Mutations in an antibody Fv modelled against a Reichenbachiella acylphosphatase

The target was an acylphosphatase, a small enzyme that hydrolyses acyl phosphates, from an unclassified Reichenbachiella. The site comprised a helical face, an adjoining strand and the N-terminal segment.

Target sequence: MSSMEIGKSIIVKGKVQGVFFRASTYEVAERLGLTGWVMNRPDGSVEIEAHGDVADLAELVVWCGTGSEFSHVEEVVASDLLYEPSYDTFEIRY

Starting Fv: VH: QVQLVQSGAEVKKPGASVKVSCRASGYTFTDSVISWVRQAPGQGLEWMGWIYAKKRVKDYSQKLQGRVTMTTDTSTNTVYMELRTLQSDDTAVYYCARDTYSDYFGYYFSGMDVWGQGTTVTVSS VL: DVVMTQSPLSLPVTLGQPASISCRSSQSRLDSRGKTDLNWFQQGPGQSPRRLIYKISNRDSGVPDRFSGSGSGTDFTLKISRVEAEDVGVYYCMQNPGFLRTFGGGTKVEIK

Computed backbone of the complex, before any changes:
Amino acid sequence: MSSMEIGKSIIVKGKVQGVFFRASTYEVAERLGLTGWVMNRPDGSVEIEAHGDVADLAELVVWCGTGSEFSHVEEVVASDLLYEPSYDTFEIRY
Amino acid sequence: QVQLVQSGAEVKKPGASVKVSCRASGYTFTDSVISWVRQAPGQGLEWMGWIYAKKRVKDYSQKLQGRVTMTTDTSTNTVYMELRTLQSDDTAVYYCARDTYSDYFGYYFSGMDVWGQGTTVTVSS
Amino acid sequence: DVVMTQSPLSLPVTLGQPASISCRSSQSRLDSRGKTDLNWFQQGPGQSPRRLIYKISNRDSGVPDRFSGSGSGTDFTLKISRVEAEDVGVYYCMQNPGFLRTFGGGTKVEIK
């Protein structure tokens, strides 16, 4: 009963800070059973590291293009993580 | 009829950049994902990344991250792939391909059902 | 990295005879939903690749029924029941569950 699990690094640019983006990301990631973290970057973007099932990660990445209700997403860039993360939960980092 | 038409061949020197265009027609451009695949002479196919114009989402292969940028112009139904800091081993035919996508039942993956004609990029001193 | 290994690398066949191409992945191709999307492509000389098979065994429109795909887990097969002259070219498998887009190394089919 194995599934393919991978890790993704995701950078979200646009009007994405101060609009509950991280909280919405947390809710989506928890619903999908993903682990990792989301944080605001000093340049105004949001950074996510997520690990889990390949299909669930794809859903998260596509969701990032929609974002939270009041966000305006200009760009989402994803790529594979260079290392296997060992997170137990998904958390918001500050 | 679904078509992807690419820009013409390019010759570049090491260190330069190349930007290849892929114009889509015959379907609703924003509903699909476009992947880029390259093929070095005598070699197999290497996936480079994809772009989903509707969501402004891009995913680049780990090997090319940092050197590749994909953009869209929805007014002309065109995707662009730019590869920077070219080296001789970037000499290849570059293809764009339309991917199959469905947001129901969790189908978020590539099918590459329609391919462009390819763009030859030669990097030589 | 996930590796897709094809065999044989070169496959000379006699017209009208069957051909079989193998593709093996280094990791299981099933996601948690029990789904996988393994594809087969054909590339004729000087041509762009053309998709033949999607989701392991489904033929694309216009692909002759002499082409069939099968497999599960990490082992997949493309069969041509009766090879015809237009079947020459290089065949590639590709995995595409989610973000994994890895091509096999290719199998060159020639008439001999």

H: and L: mark the binder's heavy and light chains, and unprefixed residues belong to the target; numbering is sequential along each chain. All structures and binding effects came from calculation, not experiment.

Initially, CDR-H2 and the following framework ran along the E74–S79 strand, while CDR-L1 and CDR-L3 met M4 and the helical face around A55–V61. Each candidate was made from, and compared with, the best design so far, called the template.

1. The first candidate carried H:K58F + H:Y108H + L:Q27V. H:K58 in CDR-H2 had formed a salt bridge with E75 and backbone hydrogen bonds with V76 and A78; H:Y108 had no stable contact, and L:Q27 grazed M4. It ranked far worse, and no reliable complex was predicted. Phenylalanine cannot pair with the charge of E75, a plausible cause, although the other mutations may have contributed.

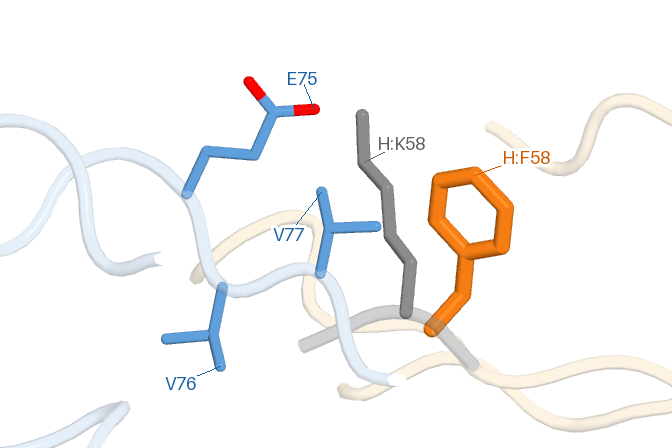
H:K58F near E75, V76 and V77, with the old side chain gray, the new one orange and target residues blue. In every panel, a dashed line is a polar contact in that particular model; the text follows the consensus of the predictions, so the two can differ.

2. L:Q27E + L:S28D put acids at CDR-L1 positions that had only brushed M4 and S2, respectively. The pair was predicted to be harmless but brought no gain, and the template stayed. Both contacts remained marginal, while L:L30 picked up M1. These uncharged target side chains offered the acids no salt bridge.

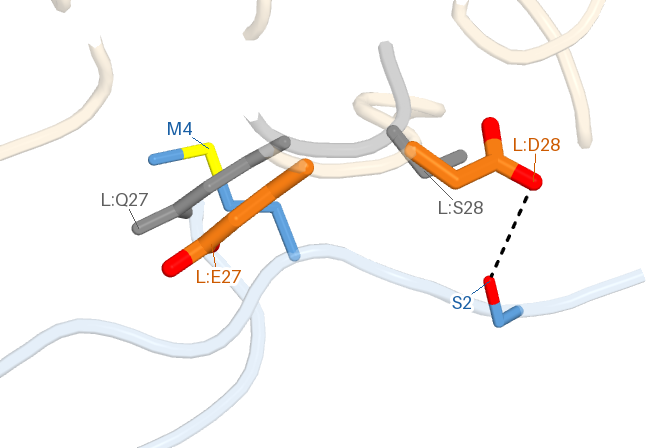
L:Q27E + L:S28D with target residues S2 and M4.

3. L:R29Y alone replaced a CDR-L1 arginine that had rested against M4. This candidate was predicted to bind better and became the template. The tyrosine kept M4 and reached V54, and further contacts appeared between H:Y101 and A58, L:L30 and M1, and L:P97 and M4. An aromatic ring probably suited this nonpolar patch better than a charged side chain.

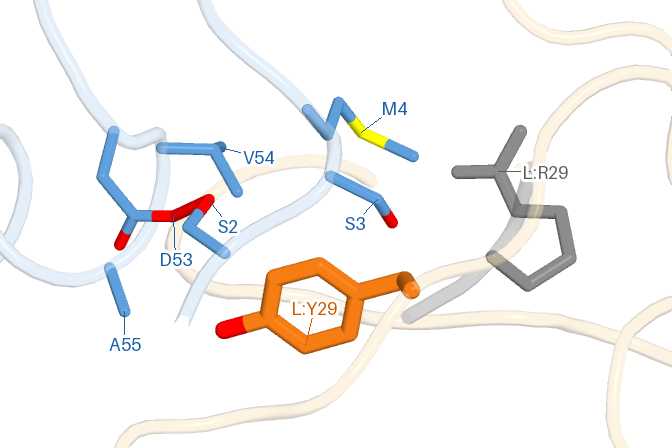
L:R29Y among S2, S3, M4, D53, V54 and A55.

4. Next came H:K55F + H:S102L + L:Q27N + L:L30M. H:K55 had lain against V62 and hydrogen-bonded to T66, H:S102 had no lasting contact, L:Q27 touched M4, and L:L30 touched M1. The candidate ranked worse. H:F55 met V62 and G65 but could not keep the hydrogen bond, one possible cost. L:N27 retained M4, H:L102 and L:M30 made only glancing contacts, and H:Y101 left A58.

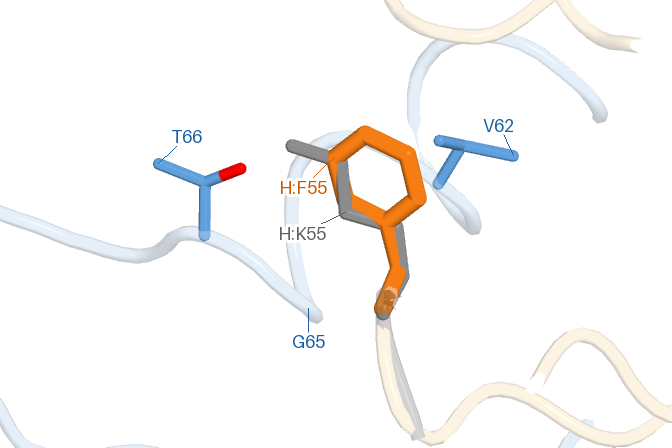
H:K55F beside V62, G65 and T66.

5. H:A53P + L:L30Q changed a CDR-H2 alanine without a steady partner and the leucine touching M1. By the model, the result was more likely to bind, and both mutations were carried forward. H:P53 stayed clear of the target, and L:Q30 only skimmed M1 and S2. H:R56 gained a hydrogen bond to the V73 backbone and L:Y29 reached S3, while H:Y101 lost A58. Proline may have stiffened CDR-H2 usefully, but its effect was not isolated.

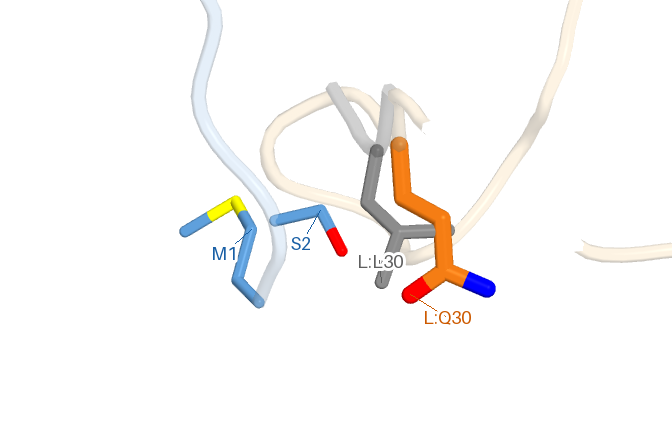
L:L30Q next to M1 and S2.

6. The candidate H:K55T + L:S28D + L:G98L + L:F99N altered both chains. H:K55 had engaged V62 and T66, and L:S28 had hydrogen-bonded to S2. In CDR-L3, L:G98 sat loosely by V54, A55 and A58, and L:F99 covered K8, A58 and V61. It ranked far worse, with no dependable pose. Asparagine may have matched this largely nonpolar surface poorly, and leucine may have crowded the space at the glycine.

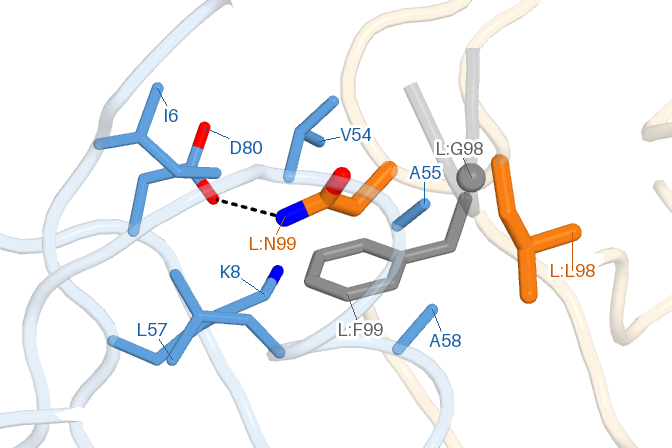
L:G98L + L:F99N near I6, K8, V54, A55, L57, A58 and D80.

7. In H:R56V + H:Y108R + L:D31E, the original H:R56 had touched E74 and hydrogen-bonded to the V73 and V76 backbones. H:Y108 lacked a partner, and L:D31 grazed M1. Binding was predicted to be worse. H:V56 met E74 and E75 and kept the main-chain bond to V76, but lost V73; neither other new residue made stable contact. L:Q30 gained M1, whereas H:Q62 lost D80, L:Y29 lost S3 and L:F99 lost K8. A long, basic side chain may have fitted this acidic strand better.

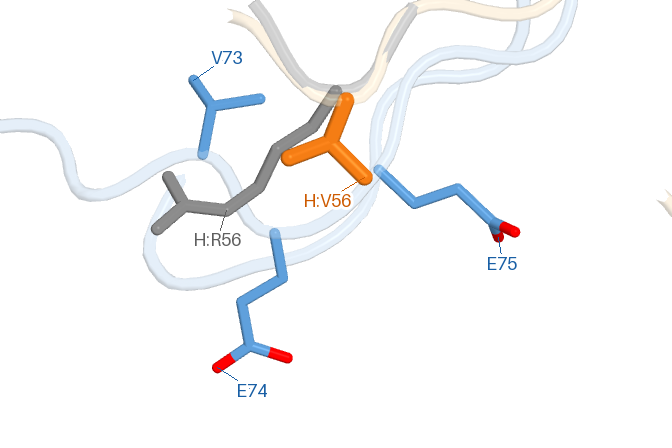
H:R56V alongside V73, E74 and E75.

8. H:V57Q + L:Q30S + L:P97L replaced a valine set against V76, a glutamine skimming M1 and S2, and a CDR-L3 proline touching M4 and V54. The model rated the candidate far less likely to bind and could not place it with confidence. A polar amide against the hydrophobic V76 was a possible cause, though the mutations could not be separated.

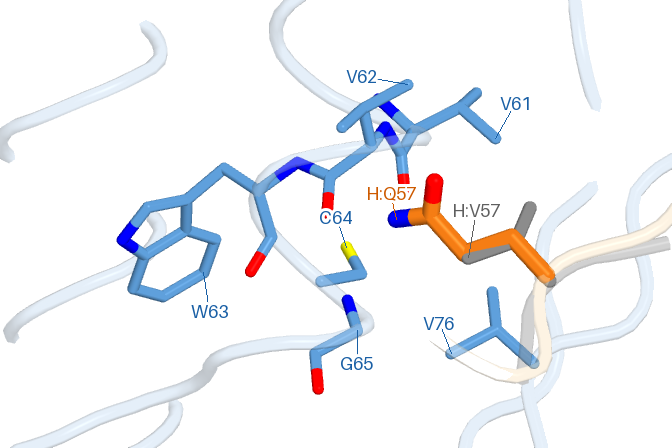
H:V57Q, with the variant laid onto the earlier pose, near V61, V62, W63, C64, G65 and V76.

9. H:Y108G + L:S32R + L:F99L followed. H:Y108 in CDR-H3 had no steady contact, L:S32 just reached M1, and L:F99 lay over K8, A58 and V61. The set was predicted to be helpful and gave the new template. L:R32 formed a salt bridge with D56, and L:L99 kept A58 and V61 without K8. H:G108 made no stable contact, and H:R56 lost its bond to V73. The new charge pair was a likely contributor, while leucine preserved the hydrophobic contact with the helix.

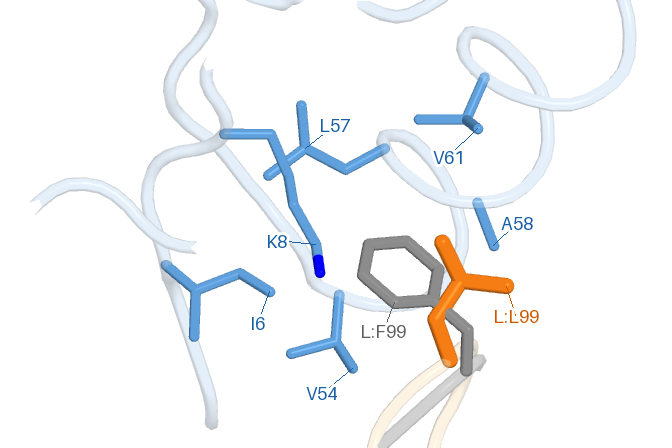
L:F99L among I6, K8, V54, L57, A58 and V61.

10. H:F105G + L:R32K + L:P97L exchanged a CDR-H3 phenylalanine with no stable partner, the arginine paired with D56, and the proline touching M4. This candidate ranked better and replaced the template. L:K32 kept the salt bridge and added contact with D53, including a backbone hydrogen bond; H:G105 stayed out of contact. L:L97 met V54, which L:Y29 gave up. L:Q30 formed a main-chain hydrogen bond with M4, L:Q27 touched M4, and L:D31 touched A55, suggesting a closer fit of CDR-L1. L:P97L had also been in candidate 8, so it was evidently tolerated in at least one setting.

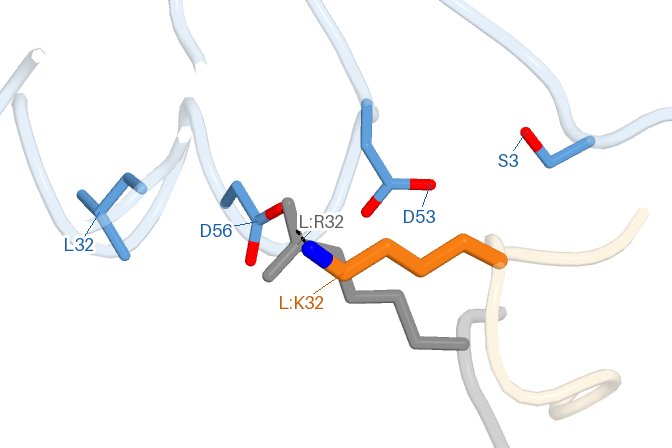
L:R32K, with the old binder laid onto the new pose, near target residues S3, L32, D53 and D56.

11. H:K58M + L:Q30H + L:L99E changed the lysine paired with E75, the glutamine engaging M1 and M4, and the leucine against A58 and V61. Predicted binding was far worse, and no trustworthy pose emerged. Methionine removed the charge facing E75, while glutamate put a charge on a nonpolar patch. Either could have been costly.

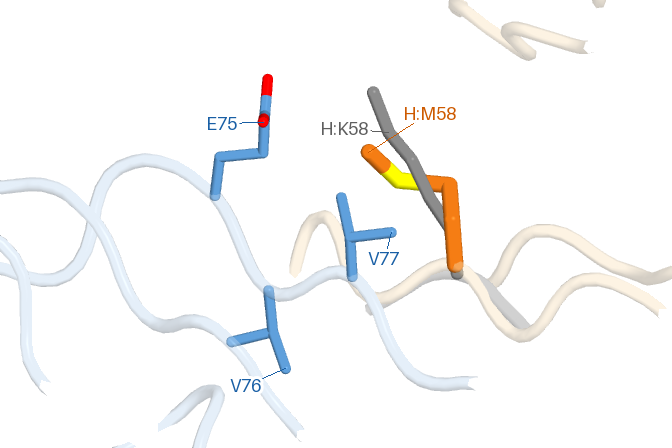
H:K58M beside E75, V76 and V77.

12. In H:Y52S + H:D59G + H:Y101W + L:L97D, both original tyrosines had contacted V62, H:D59 had touched A78 and formed a salt bridge with K8, and L:L97 had met V54. The candidate ranked far worse, and its pose shifted. H:W101 kept V62, but H:S52 lost it, and H:G59 only brushed E75 and V76. L:D97 paired with K8 but sat near the like charge of D80. Although L:Y29 gained I6 and V54, H:Y60 lost its backbone bond to A78, H:Q65 left S79, and L:V2 left M4. Moving the acid that paired with K8 may have disturbed the strand pairing.

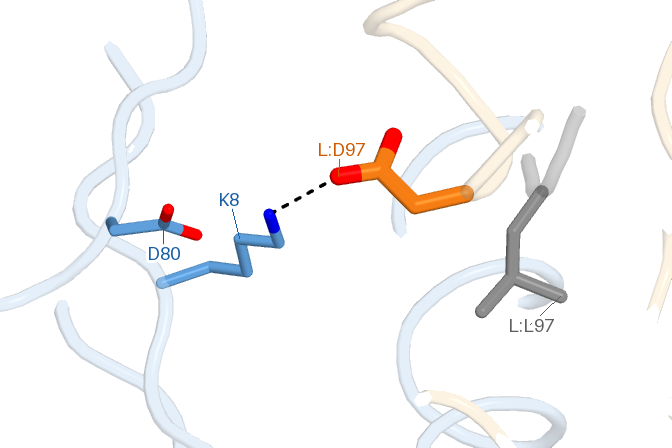
L:L97D, with the old binder laid onto the new pose, near K8 and D80.

13. H:K58A + L:Q30V shortened the lysine that bound E75 and replaced the glutamine at M1 and M4. The pair was predicted to be very harmful, leaving no credible complex. Alanine could in principle keep the backbone bonds to V76 and A78, so the lost side chain was suspect. The branched valine might also have disturbed CDR-L1.

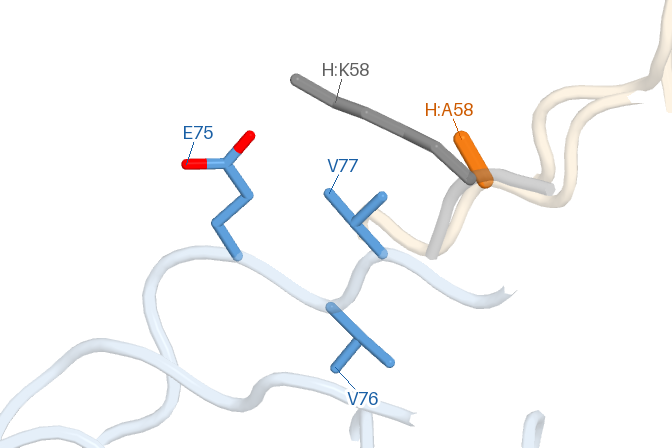
H:K58A facing E75, V76 and V77.

14. H:K55R + H:K58E + L:Q27E + L:L100E were tested together. H:K55 had contacted V62, G65 and T66, H:K58 had paired with E75, L:Q27 touched M4, and L:L100 lay against I6 and V54. By the model, binding became far less likely, and the pose was unresolved. H:E58 would be expected to repel E75, and L:E100 would put a charge against hydrophobic residues. L:Q27E had been tolerated in candidate 2 and was a less likely cause.

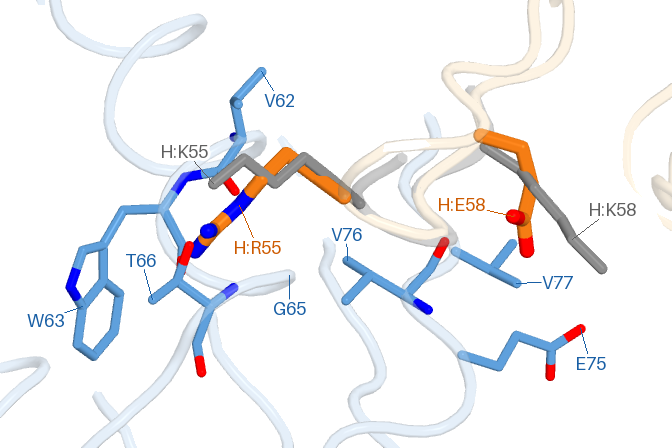
H:K55R + H:K58E, with the variant laid onto the earlier pose, near V62, W63, G65, T66, E75, V76 and V77.

15. H:V57L + H:Y101L + L:S28A + L:K32G altered residues that had contacted, in order, V76, V62, M1, and the acidic pair D53 and D56. It was predicted to bind worse. H:L57 reached both V62 and V76, but H:L101 only grazed V62 and L:A28 lost contact. L:G32 kept the backbone bond to D53 without the D56 salt bridge. H:K58 gained V77, H:Y104 met A55, and H:D59 came close to the like-charged D80. The losses and this repulsion probably outweighed the added packing.

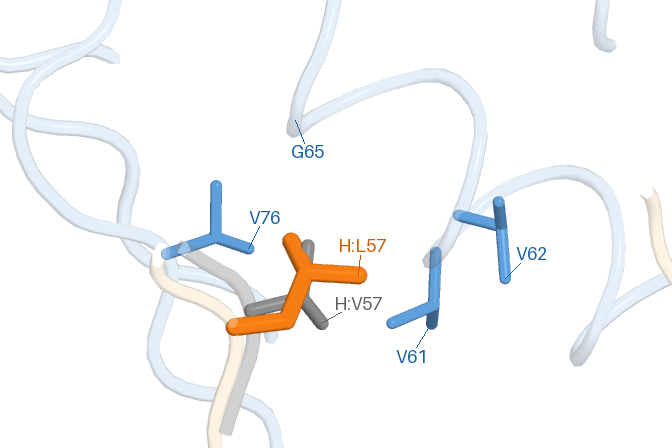
H:V57L among V61, V62, G65 and V76.

16. H:K58M + H:Y104R replaced the partner of E75 and a CDR-H3 tyrosine that brushed A55. The candidate ranked worse, though it retained a pose. H:M58 still touched E75 and kept the backbone bonds to V76 and A78, but had no salt bridge; H:R104 found no partner. H:R56 bonded to the E74 backbone and L:Y29 reached S3, while H:D59 neared D80, H:Q62 left L82, and L:Q27 and L:Q30 lost their links to M4. The result again suggested a role for the lysine's charge, and implied that the other mutations in candidate 11 had deepened its decline.

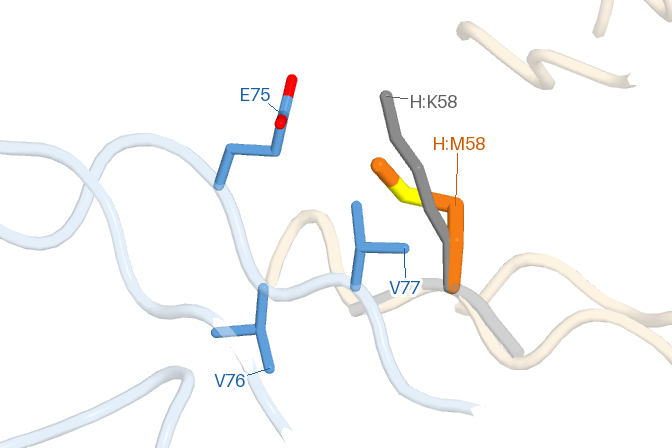
H:K58M shown with E75, V76 and V77.

17. In H:F29V + H:Y52L + H:G106P + H:G111S, only the original H:Y52 had a steady target contact, with V62. The candidate was predicted to bind better and became the template. H:L52 kept V62, and the other new residues made no stable contact. The contacts did not explain the gain; a change in loop shape or rigidity was possible.

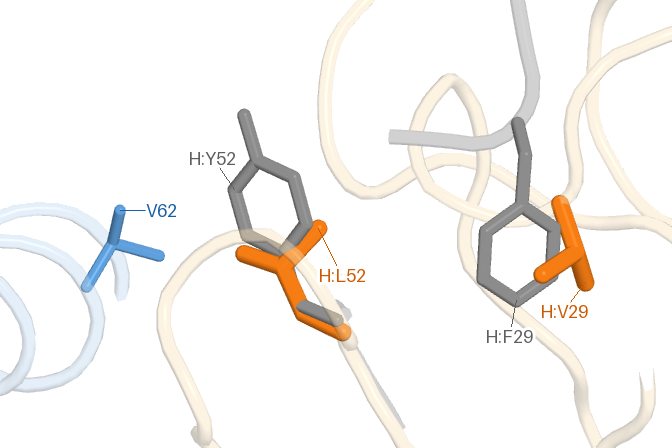
H:Y52L + H:F29V, with target residue V62.

Candidate 17 was the best design overall. It ranked far better than the starting Fv, and its interface was predicted with confidence. It retained H:F29V + H:Y52L + H:A53P + H:F105G + H:G106P + H:Y108G + H:G111S and L:R29Y + L:L30Q + L:S32K + L:P97L + L:F99L.

Final Fv: VH: QVQLVQSGAEVKKPGASVKVSCRASGYTVTDSVISWVRQAPGQGLEWMGWILPKKRVKDYSQKLQGRVTMTTDTSTNTVYMELRTLQSDDTAVYYCARDTYSDYGPYGFSSMDVWGQGTTVTVSS VL: DVVMTQSPLSLPVTLGQPASISCRSSQSYQDKRGKTDLNWFQQGPGQSPRRLIYKISNRDSGVPDRFSGSGSGTDFTLKISRVEAEDVGVYYCMQNLGLLRTFGGGTKVEIK

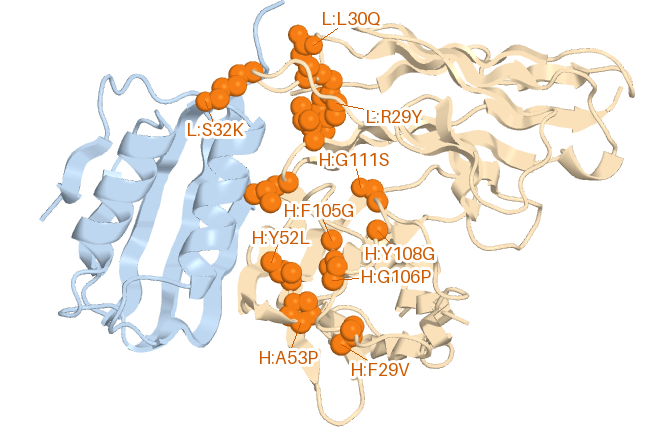
The final complex, with the target pale blue, the binder pale orange and side chains that differ from the start as orange spheres.

The predictions favored a binder that paired its backbone with V76 and A78, through H:R56, H:K58 and H:Y60, and complemented the nearby charges. That meant basic side chains at H:56 and H:58 beside E74 and E75, an acid at H:59 for K8, and lysine or arginine at L:32 for D56. Every candidate that replaced H:K58 ranked lower, although none changed it alone.

Elsewhere, the model favored hydrophobic or aromatic side chains: H:V57 against V76, H:L52 and H:Y101 against V62, L:Y29 against M4, and leucines at L:97, L:99 and L:100 over I6, V54, A58 and V61. Only L:R29Y was shown to help in isolation. H:K55 added a hydrogen bond to T66, and L:Q30 a backbone bond to M4. The changes to avoid, as inferred from combined mutations, were loss of the salt bridges, acids facing E75 or D80, and polar or charged side chains on the nonpolar patches met by CDR-L3 and H:V57.